# Shaping a minibinder against glyoxalase

A leucine sits in a loop of this glyoxalase, flanked by aspartates and a serine, with aromatic side chains on nearby strands and a helix. This mix of oily and polar surface is the site for an 82-residue helical minibinder.

Target sequence: MTTMVFVNFPVTDIKKSTAFYEKIGFKKNPDLSDELVSCMIWDKNFFIMLLSRARYKTFIGEKEIADTKSSSSALISFTFANAQSVKDFGKLADENGGKSIHLDNGIPEEMMYGLEVQDPDGNCLEPVWMNPEMANN

Starting binder: SQRKLIRRMIKKAEKLLKELKKNIDKSDGEDAEELREDIRFAEAELKILAREFKRSGGKNDDHIYKYLAPLLTFIMFLKEEQ

A model of the two together, with the target as the first chain:
């Protein structure tokens, strides 16, 4: 049985967030979606569930939803075929209501290239390419 | 509504499992047996969620959806592999 990953993100506007995720390359699964939740497909094993903040709160008991304006909660790293596809993904995010940030970590681009990408609510994705020849040293 | 979505998801899961069982009856070997075990697991889980859906009358719909979404996704994956 193959492991599947479902990342749950709280969002303030499901329609806006659904459109953002579609613009950056996710596909909506209509069988799992309605006006209060969207299931966004990246591939066979990676999904993002966009939940209203009220719906998300029902799963965390007494805890508060993290304030992603001033603090970091999680970075969701996932791999891309090459550095250019990471750059293209960041550009799509910038153009569609998100934000991309390249933080120089001192690693040459020929070895690895990654961005922090924020959705409209500040939920963080980390598209990354790692040169397979360098990773197999 | 969320109850309407959950009802549709349960019906789709039941339909896909029925189709999977039909096709697996025409197959044999180790791959077919592993798929039969996955189908049995998915059926058992679906029955639990469907029972809770009817019993809870809406009170647990958030949690039912949260478990049903991965289950239906898994069933759809099995169907695509078949």
């Amino acid at each position: 049985m193959t492991t599947m990953v479902f990342v749950n993100f709280p969002v303030t506007d499901i329609k806006k967030s659904t459109a953002f995720y579609e613009k950056i390359g996710f596909k909506k699964n209509p069988d799992l979606s309605d006006e209060l939740v969207s299931c966004m497909i990246w591939d066979k094993n990676f999904f993002i569930m966009l939940l209203s903040r009220a719906r998300y709160k029902t799963f965390i008991g007494e805890k508060e939803i993290a304030d992603t304006k001033s603090s970091s909660s999680a970075l969701i790293s996932f791999t891309f075929a090459n550095a250019q596809s990471v750059k293209d993904f960041g550009k799509l995010a910038d153009e569609n209501g998100g934000k991309s940030i390249h933080l120089d970590n001192g690693i040459p681009e020929e070895m690895m290239y990654g961005l922090e990408v924020q959705d409209p609510d500040g939920n963080c994705l980390e598209p990354v390419w790692m040169n397979p020849e360098m990773a197999n040293n | 509504s969320q109850r309407k979505l959950i009802r549709r998801m349960i019906k789709k899961a039941e339909k896909l499992l029925k189709e999977l069982k039909k096709n697996i009856d025409k197959s044999d070997g180790e791959d077919a047996e592993e798929l039969r075990e996955d189908i049995r697991f998915a059926e058992a889980e679906l029955k639990i969620l469907a029972r809770e859906f009817k019993r809870s009358g809406g009170k647990n719909d958030d949690h039912i959806y949260k478990y049903l979404a991965p289950l239906l996704t898994f069933i759809m994956f099995l169907k695509e592999e078949q």

All structures and outcomes here are computed, with each change judged from a predicted interface rather than a measurement. Every variant is built on, and compared with, the best design so far, called the parent.

## The rim and the target's L32 loop

Problem: The binder's E34, on helix 2, only grazes the target's M1. Would E34->A be a predicted step backward?

Solution: No, more like standing still, and the parent stays. Alanine makes no lasting contact, which suggests the glutamate contributes little.

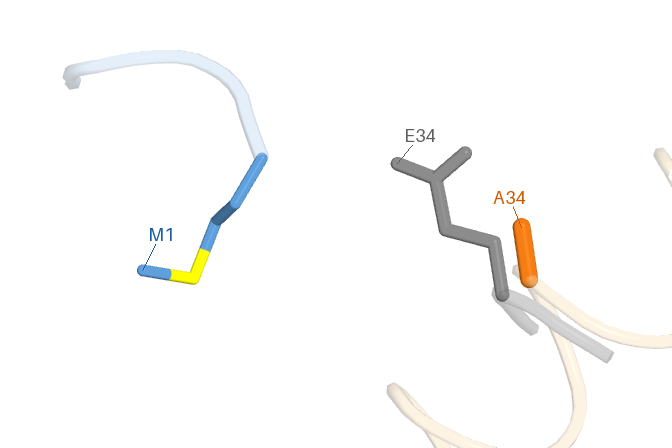
E34->A near the target's M1, with the old side chain gray, the new one orange and target residues blue. Only one of the repeated predictions is pictured each time, with dashes for its possible hydrogen bonds; the discussion ignores those that don't recur across predictions.

Problem: The binder's L5, on helix 1, rests on the target's L32, S33 and D34. On helix 3, D62 forms a salt bridge with the target's R55 and a hydrogen bond with T58, and joins H63 and K66 against F59. Do L5->Y, D62->L, H63->L and K66->F together give better predicted affinity?

Solution: No, far poorer. The variant has no reliable placement on the target. Replacing polar partners with oily groups may hurt, but no single change can be blamed.

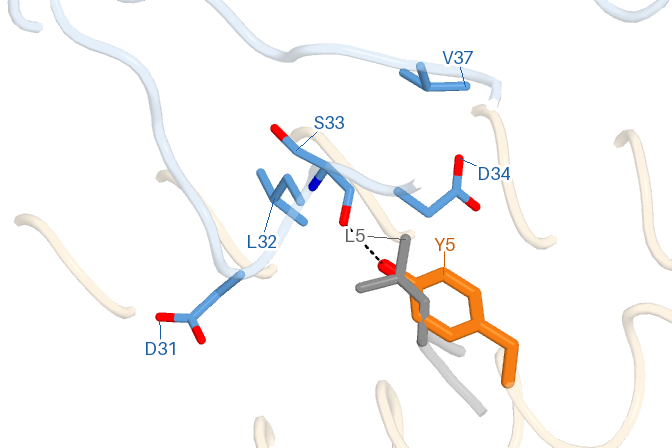
L5->Y beside the target's L32, S33 and D34.

Problem: Does L5->T alone, replacing the binder leucine that lies along the target's L32, S33 and D34, raise, lower or preserve predicted binding?

Solution: It lowers it. Threonine hydrogen-bonds to D34 but no longer reaches L32 or S33. The new bond apparently does not repay the lost packing.

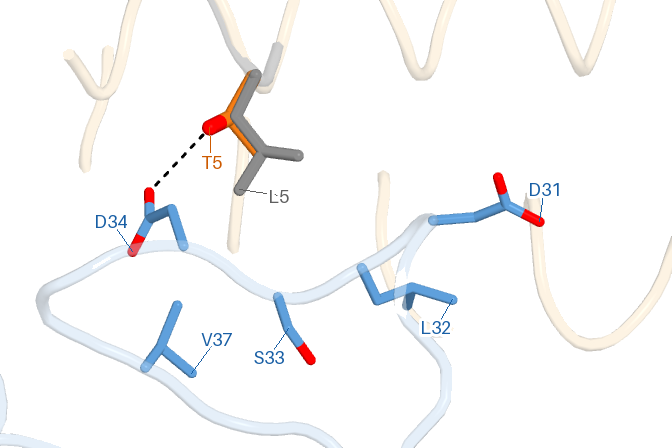
L5->T beside the target's L32, S33 and D34.

Problem: In the binder, L5 lies on the target's L32 loop, M9 brushes D31 and L32, D62 meets R55, T58 and F59, and P70 rests on F6. Is L5->A with M9->K, D62->N and P70->I predicted to be better, worse or a tie?

Solution: Far worse, with no dependable bound structure. A shorter side chain at position 5 and the lost charge at 62 are plausible causes, though the changes cannot be separated.

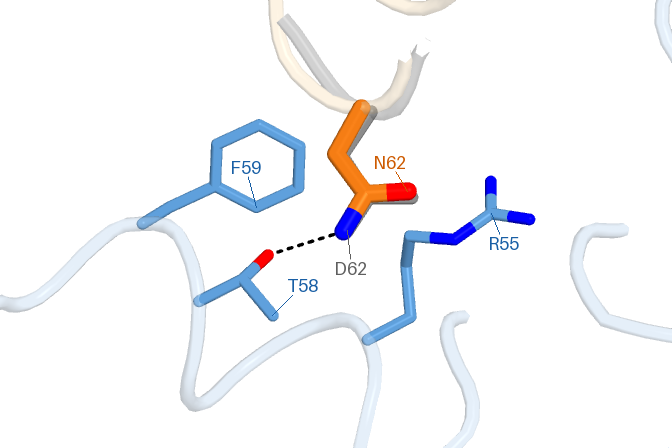
D62->N beside the target's R55, T58 and F59.

Problem: The binder's L72, on helix 3, sits against the target's L32. Is L72->F a predicted improvement?

Solution: No, it's a step backward, and the binder's placement becomes uncertain. Both side chains are hydrophobic, so shape is the likely issue: a rigid ring may not fit where leucine does.

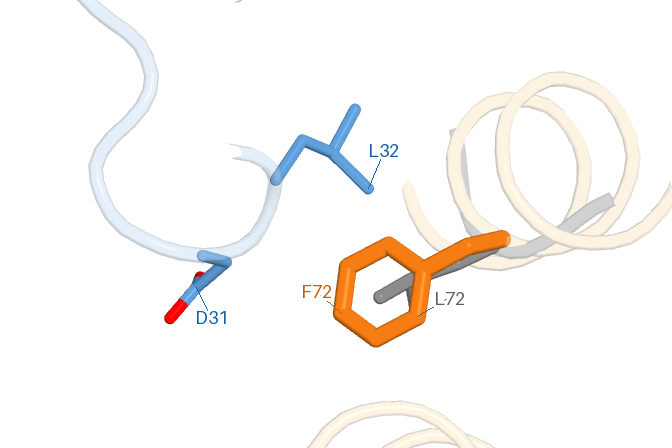
L72->F beside the target's D31 and L32.

## Along helix 3

Problem: The binder's Q2 touches the target's R55, E34 grazes M1, and F77 lies on M4. Its Y65 covers V37 and M49 and hydrogen-bonds to the L32 backbone. Would Q2->L, E34->W, Y65->R and F77->W be a predicted step backward?

Solution: Yes, modelled binding worsens sharply, and no convincing complex emerges. Putting a charge against V37 and M49 could be costly, but that change is not tested alone.

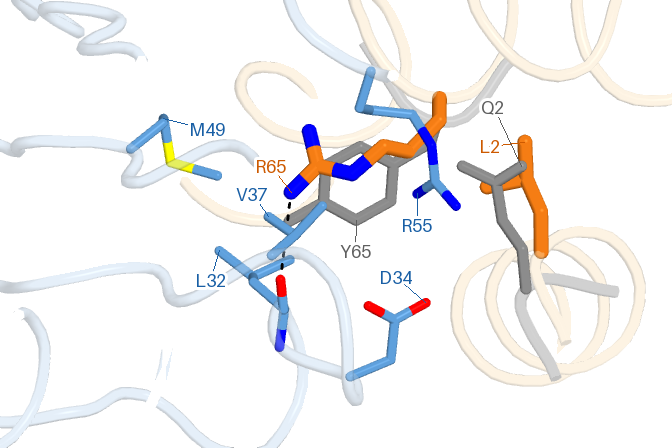
Y65->R and Q2->L with the target's L32, V37, M49 and R55.

Problem: The binder's F77, near the end of helix 3, leans on the target's M4. Does F77->I give better predicted affinity?

Solution: No, about equal affinity, so phenylalanine stays. Isoleucine settles against the target's K44 instead, suggesting that the ring is dispensable.

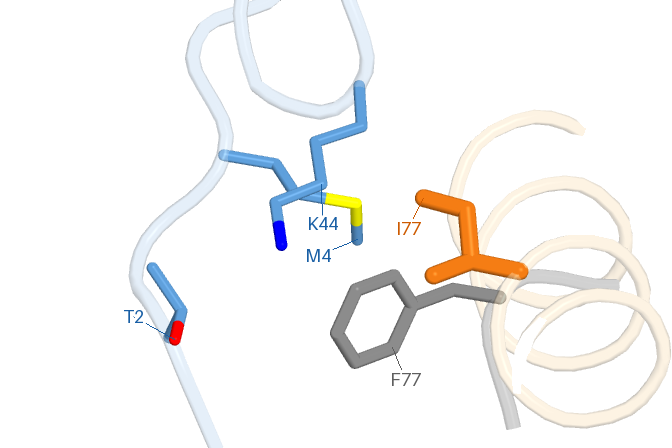
F77->I near the target's M4 and K44.

Problem: The binder's L5 lines the target's L32 loop, E34 skims M1, D62 pairs with R55, and K66 lies on F59. Do L5->R, E34->D, D62->M and K66->E raise, lower or preserve predicted binding?

Solution: They lower it greatly, leaving no trustworthy arrangement to inspect. As in earlier combinations, both L5 and D62 are lost, but their shares of the damage are unknown.

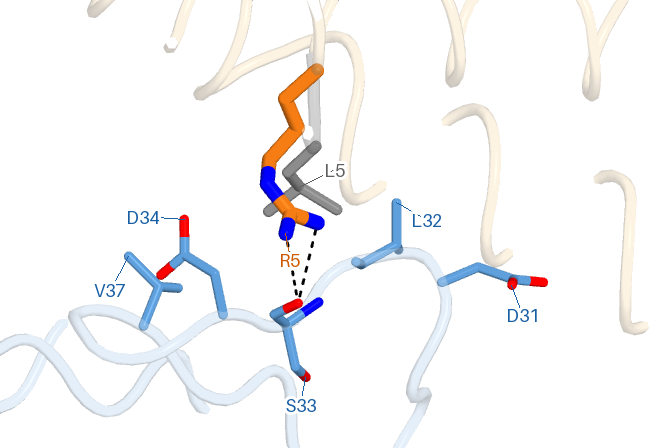
L5->R beside the target's D31, L32, S33 and D34.

Problem: The binder's M76, on helix 3, presses against the target's D31. Is M76->Q predicted to be better, worse or a tie?

Solution: Better, and this variant becomes the parent. Glutamine hydrogen-bonds to the target's N29 and D31, while the binder's R8 gains a hydrogen bond to the S33 backbone. An amide of about methionine's length probably suits this polar stretch because it offers both a donor and an acceptor.

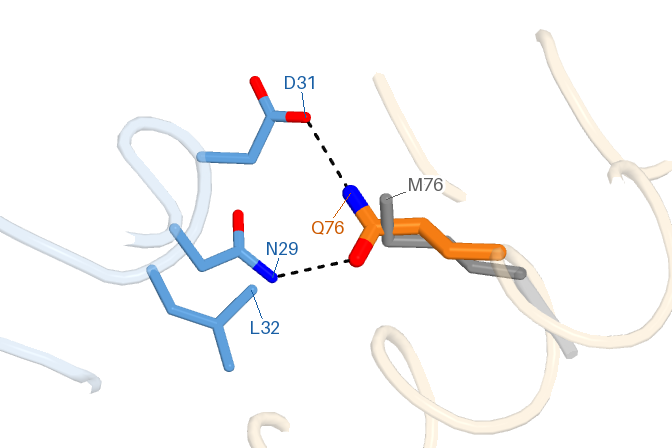
M76->Q beside the target's N29, D31 and L32.

## Around the target's R55 and K44

Problem: The binder's Q2, at the start of helix 1, lies against the target's R55. Is Q2->D a predicted improvement?

Solution: No, it's a step backward, even though aspartate forms a salt bridge with R55. The contacts do not explain the loss. Exposed charge pairs often gain little, because both partners must give up water.

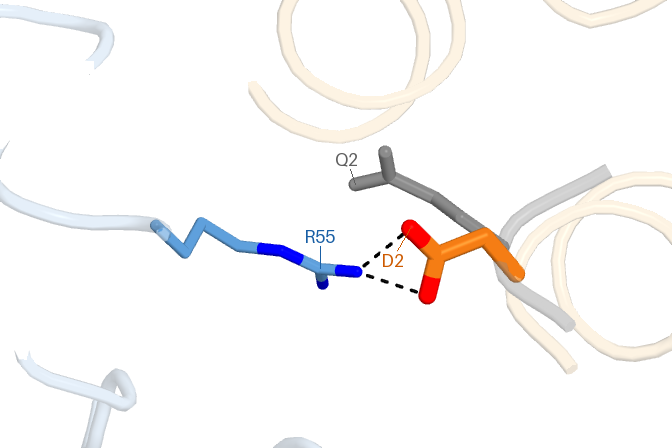
Q2->D beside the target's R55.

Problem: In the current parent, the binder's F77 rests on the target's K44. Would F77->Q be a predicted step backward?

Solution: No, a step forward, and Q77 joins Q76 in the new parent. Glutamine hydrogen-bonds to the K44 backbone. Neither phenylalanine nor isoleucine has a side chain that can do this, which may account for the gain.

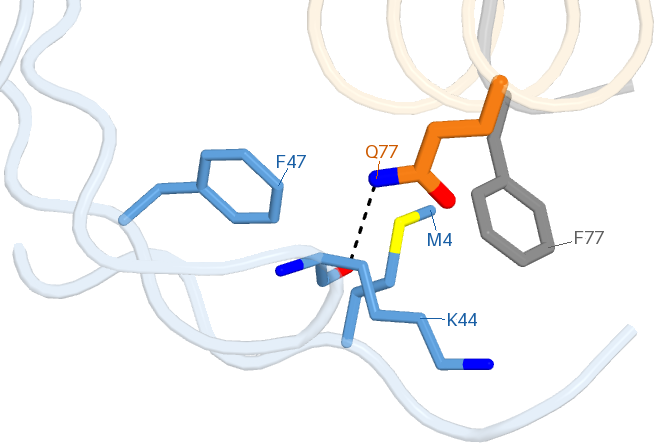
F77->Q near the target's M4, K44 and F47.

Problem: The binder's Q2 still contacts the target's R55. Does Q2->L give better predicted affinity?

Solution: No, about equal affinity, so the parent stands. Leucine lies against R55 too, and the binder's D62 gains packing there. The glutamine's amide seems unnecessary.

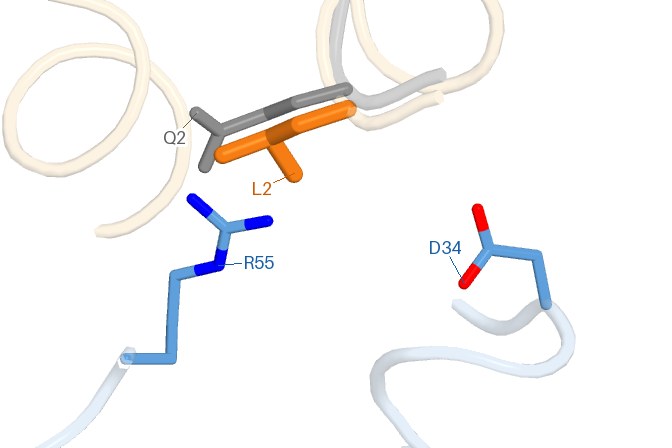
Q2->L near the target's D34 and R55.

## Helix 2 and the main contact face

Problem: The binder's E37, on helix 2, has no persistent contact with the target. Does E37->R raise, lower or preserve predicted binding?

Solution: It preserves it, and is not kept. Arginine finds no partner either, so the reversed charge is probably too distant to matter.

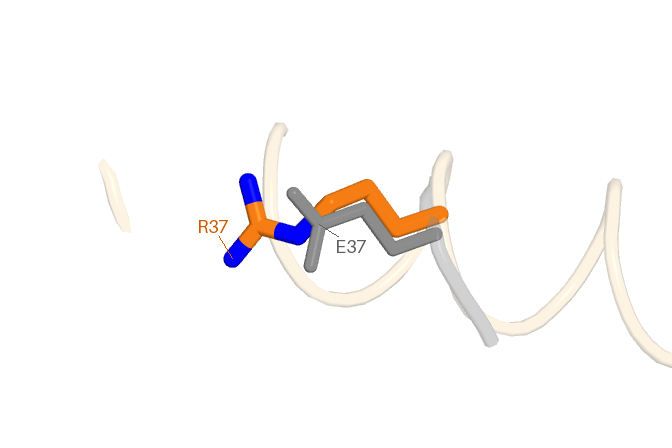
E37->R, with no target residue close enough to draw.

Problem: The binder's own D31, also on helix 2, makes no regular contact with the target. Is D31->A predicted to be better, worse or a tie?

Solution: A tie, leaving the parent unchanged. Alanine also stays clear of the target, consistent with a position outside the interface.

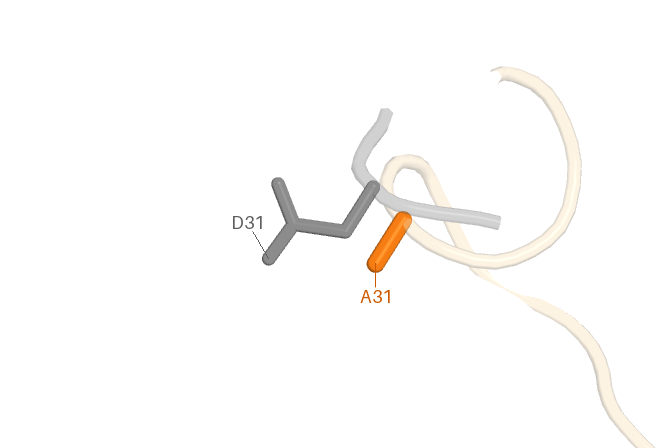
The binder's D31->A, with no target residue near enough to show.

Problem: The binder's L5 meets the target's L32 loop, K66 touches F59, and T73 sits on F6 and F47, while F41 on helix 2 has no lasting target contact. Is L5->Y with F41->W, K66->M and T73->Y a predicted improvement?

Solution: No, it's a long step backward, with no credible docking. Tyrosine may crowd the space that threonine fills, although the other changes could equally be responsible.

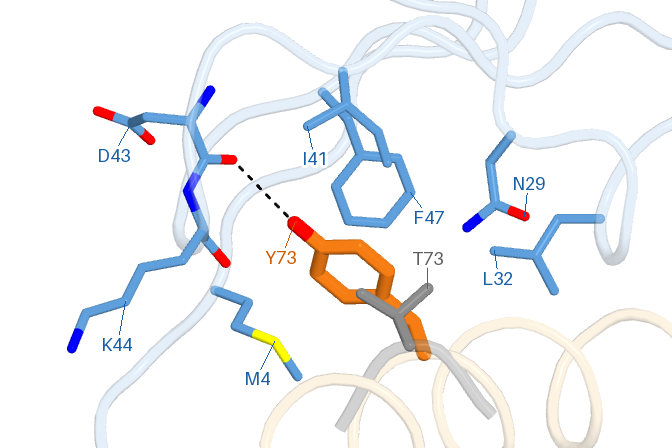
T73->Y among the target's M4, N29, L32, K44 and F47.

Problem: Would Q2->S, shortening the binder side chain that meets the target's R55, be a predicted step backward?

Solution: No, more like standing still, and Q2 remains. Serine scarcely reaches R55, so that contact appears to be worth little.

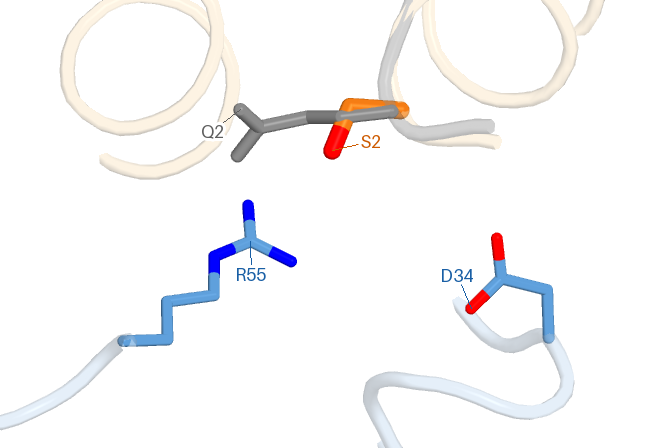
Q2->S near the target's D34 and R55.

## The target's aromatic patch and the end of helix 3

Problem: The binder's Q2 touches the target's R55. On helix 3, N60 has no stable target contact, K66 lies on F59, and A69 meets L32. Do Q2->L, N60->K, K66->R and A69->V give better predicted affinity?

Solution: Yes, better affinity, and all four pass into the new parent. Valine reaches F6 and M49 as well as L32. L2 and R66 keep their predecessors' partners, and K60 stays off the target. Elsewhere, the binder's Y65 gains F59, L5 loses L32 and S33, and D62 loses its salt bridge with R55.

Fuller hydrophobic packing by valine is an attractive explanation, and Q2->L alone was neutral. Still, no variant isolates the changes at 60, 66 or 69, so credit belongs to the set.

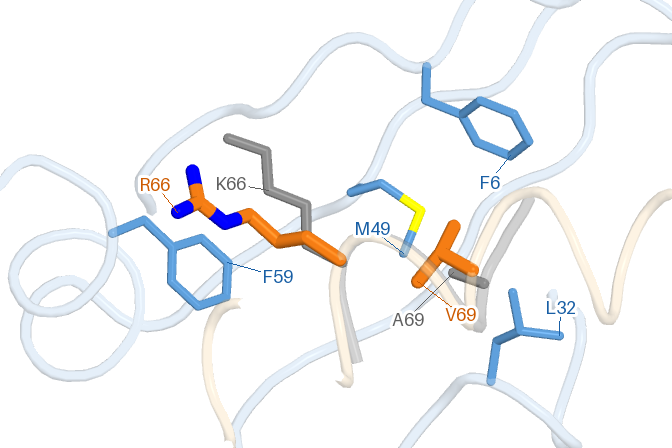
A69->V and K66->R with the target's F6, L32, M49 and F59.

Problem: The binder's E80, at the tail of helix 3, has no sustained target contact. Does E80->A raise, lower or preserve predicted binding?

Solution: It preserves it, and the parent keeps E80. Alanine gains no contact, so the position probably lies beyond the site.

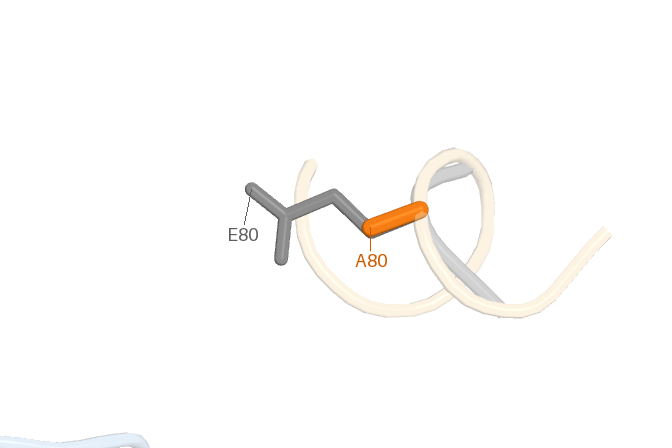
E80->A, with no target residue within drawing range.

Problem: The binder's Q77 hydrogen-bonds to the backbone of the target's K44. Is Q77->W predicted to be better, worse or a tie?

Solution: Worse, so Q77 stays. Tryptophan leans on K44 without making the hydrogen bond. As with phenylalanine and isoleucine, packing seems a poor substitute for that polar link.

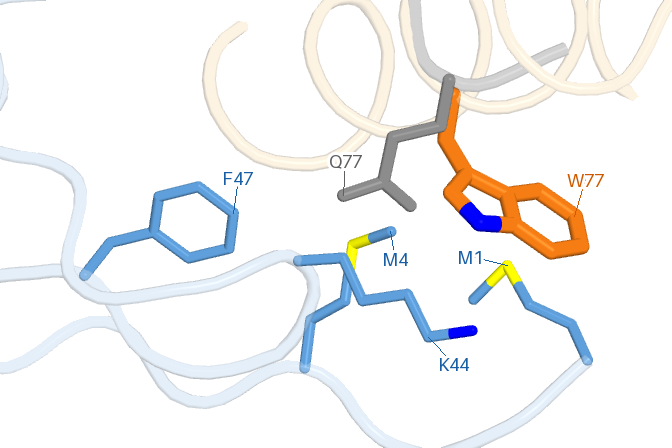
Q77->W near the target's M1, M4, K44 and F47.

## What this target wants

The best design carries Q2->L, N60->K, K66->R, A69->V, M76->Q and F77->Q. Its modelled interface is confident, and it is predicted to bind far better than the starting design.

Final binder: SLRKLIRRMIKKAEKLLKELKKNIDKSDGEDAEELREDIRFAEAELKILAREFKRSGGKKDDHIYRYLVPLLTFIQQLKEEQ

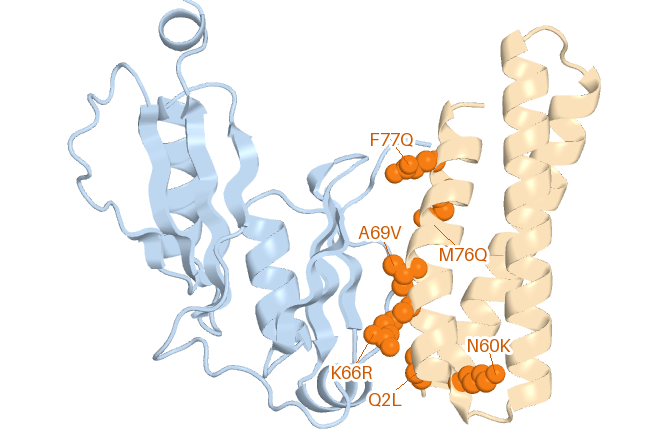
The whole final complex, with the target pale blue, the binder pale orange and the side chains that differ from the start as orange spheres.

The predictions favor a compact, largely hydrophobic center on the binder's helix 3. V69, P70, L72 and T73 cover the target's F6, L32, F47 and M49, while F74 meets M1, and D62, Y65 and R66 gather on F59. Few of these positions are tested alone, but leucine is preferred to phenylalanine at 72.

Beside that center, the predictions favor hydrogen-bonding side chains: glutamine at binder position 76 for the target's N29 and D31, and at 77 for the K44 backbone. Helix 1 holds the target's loop, with L5 on D34, R8 bonding to the P30 and S33 backbone, and K12 pairing with D31. Binder position 2 accepts glutamine, leucine or serine, and positions 31, 34, 37 and 80 tolerate the substitutions tried.

The predictions argue against aspartate at 2, threonine at 5, a ring at 72, large hydrophobic groups at 77, and replacing L5 along with several other contact residues.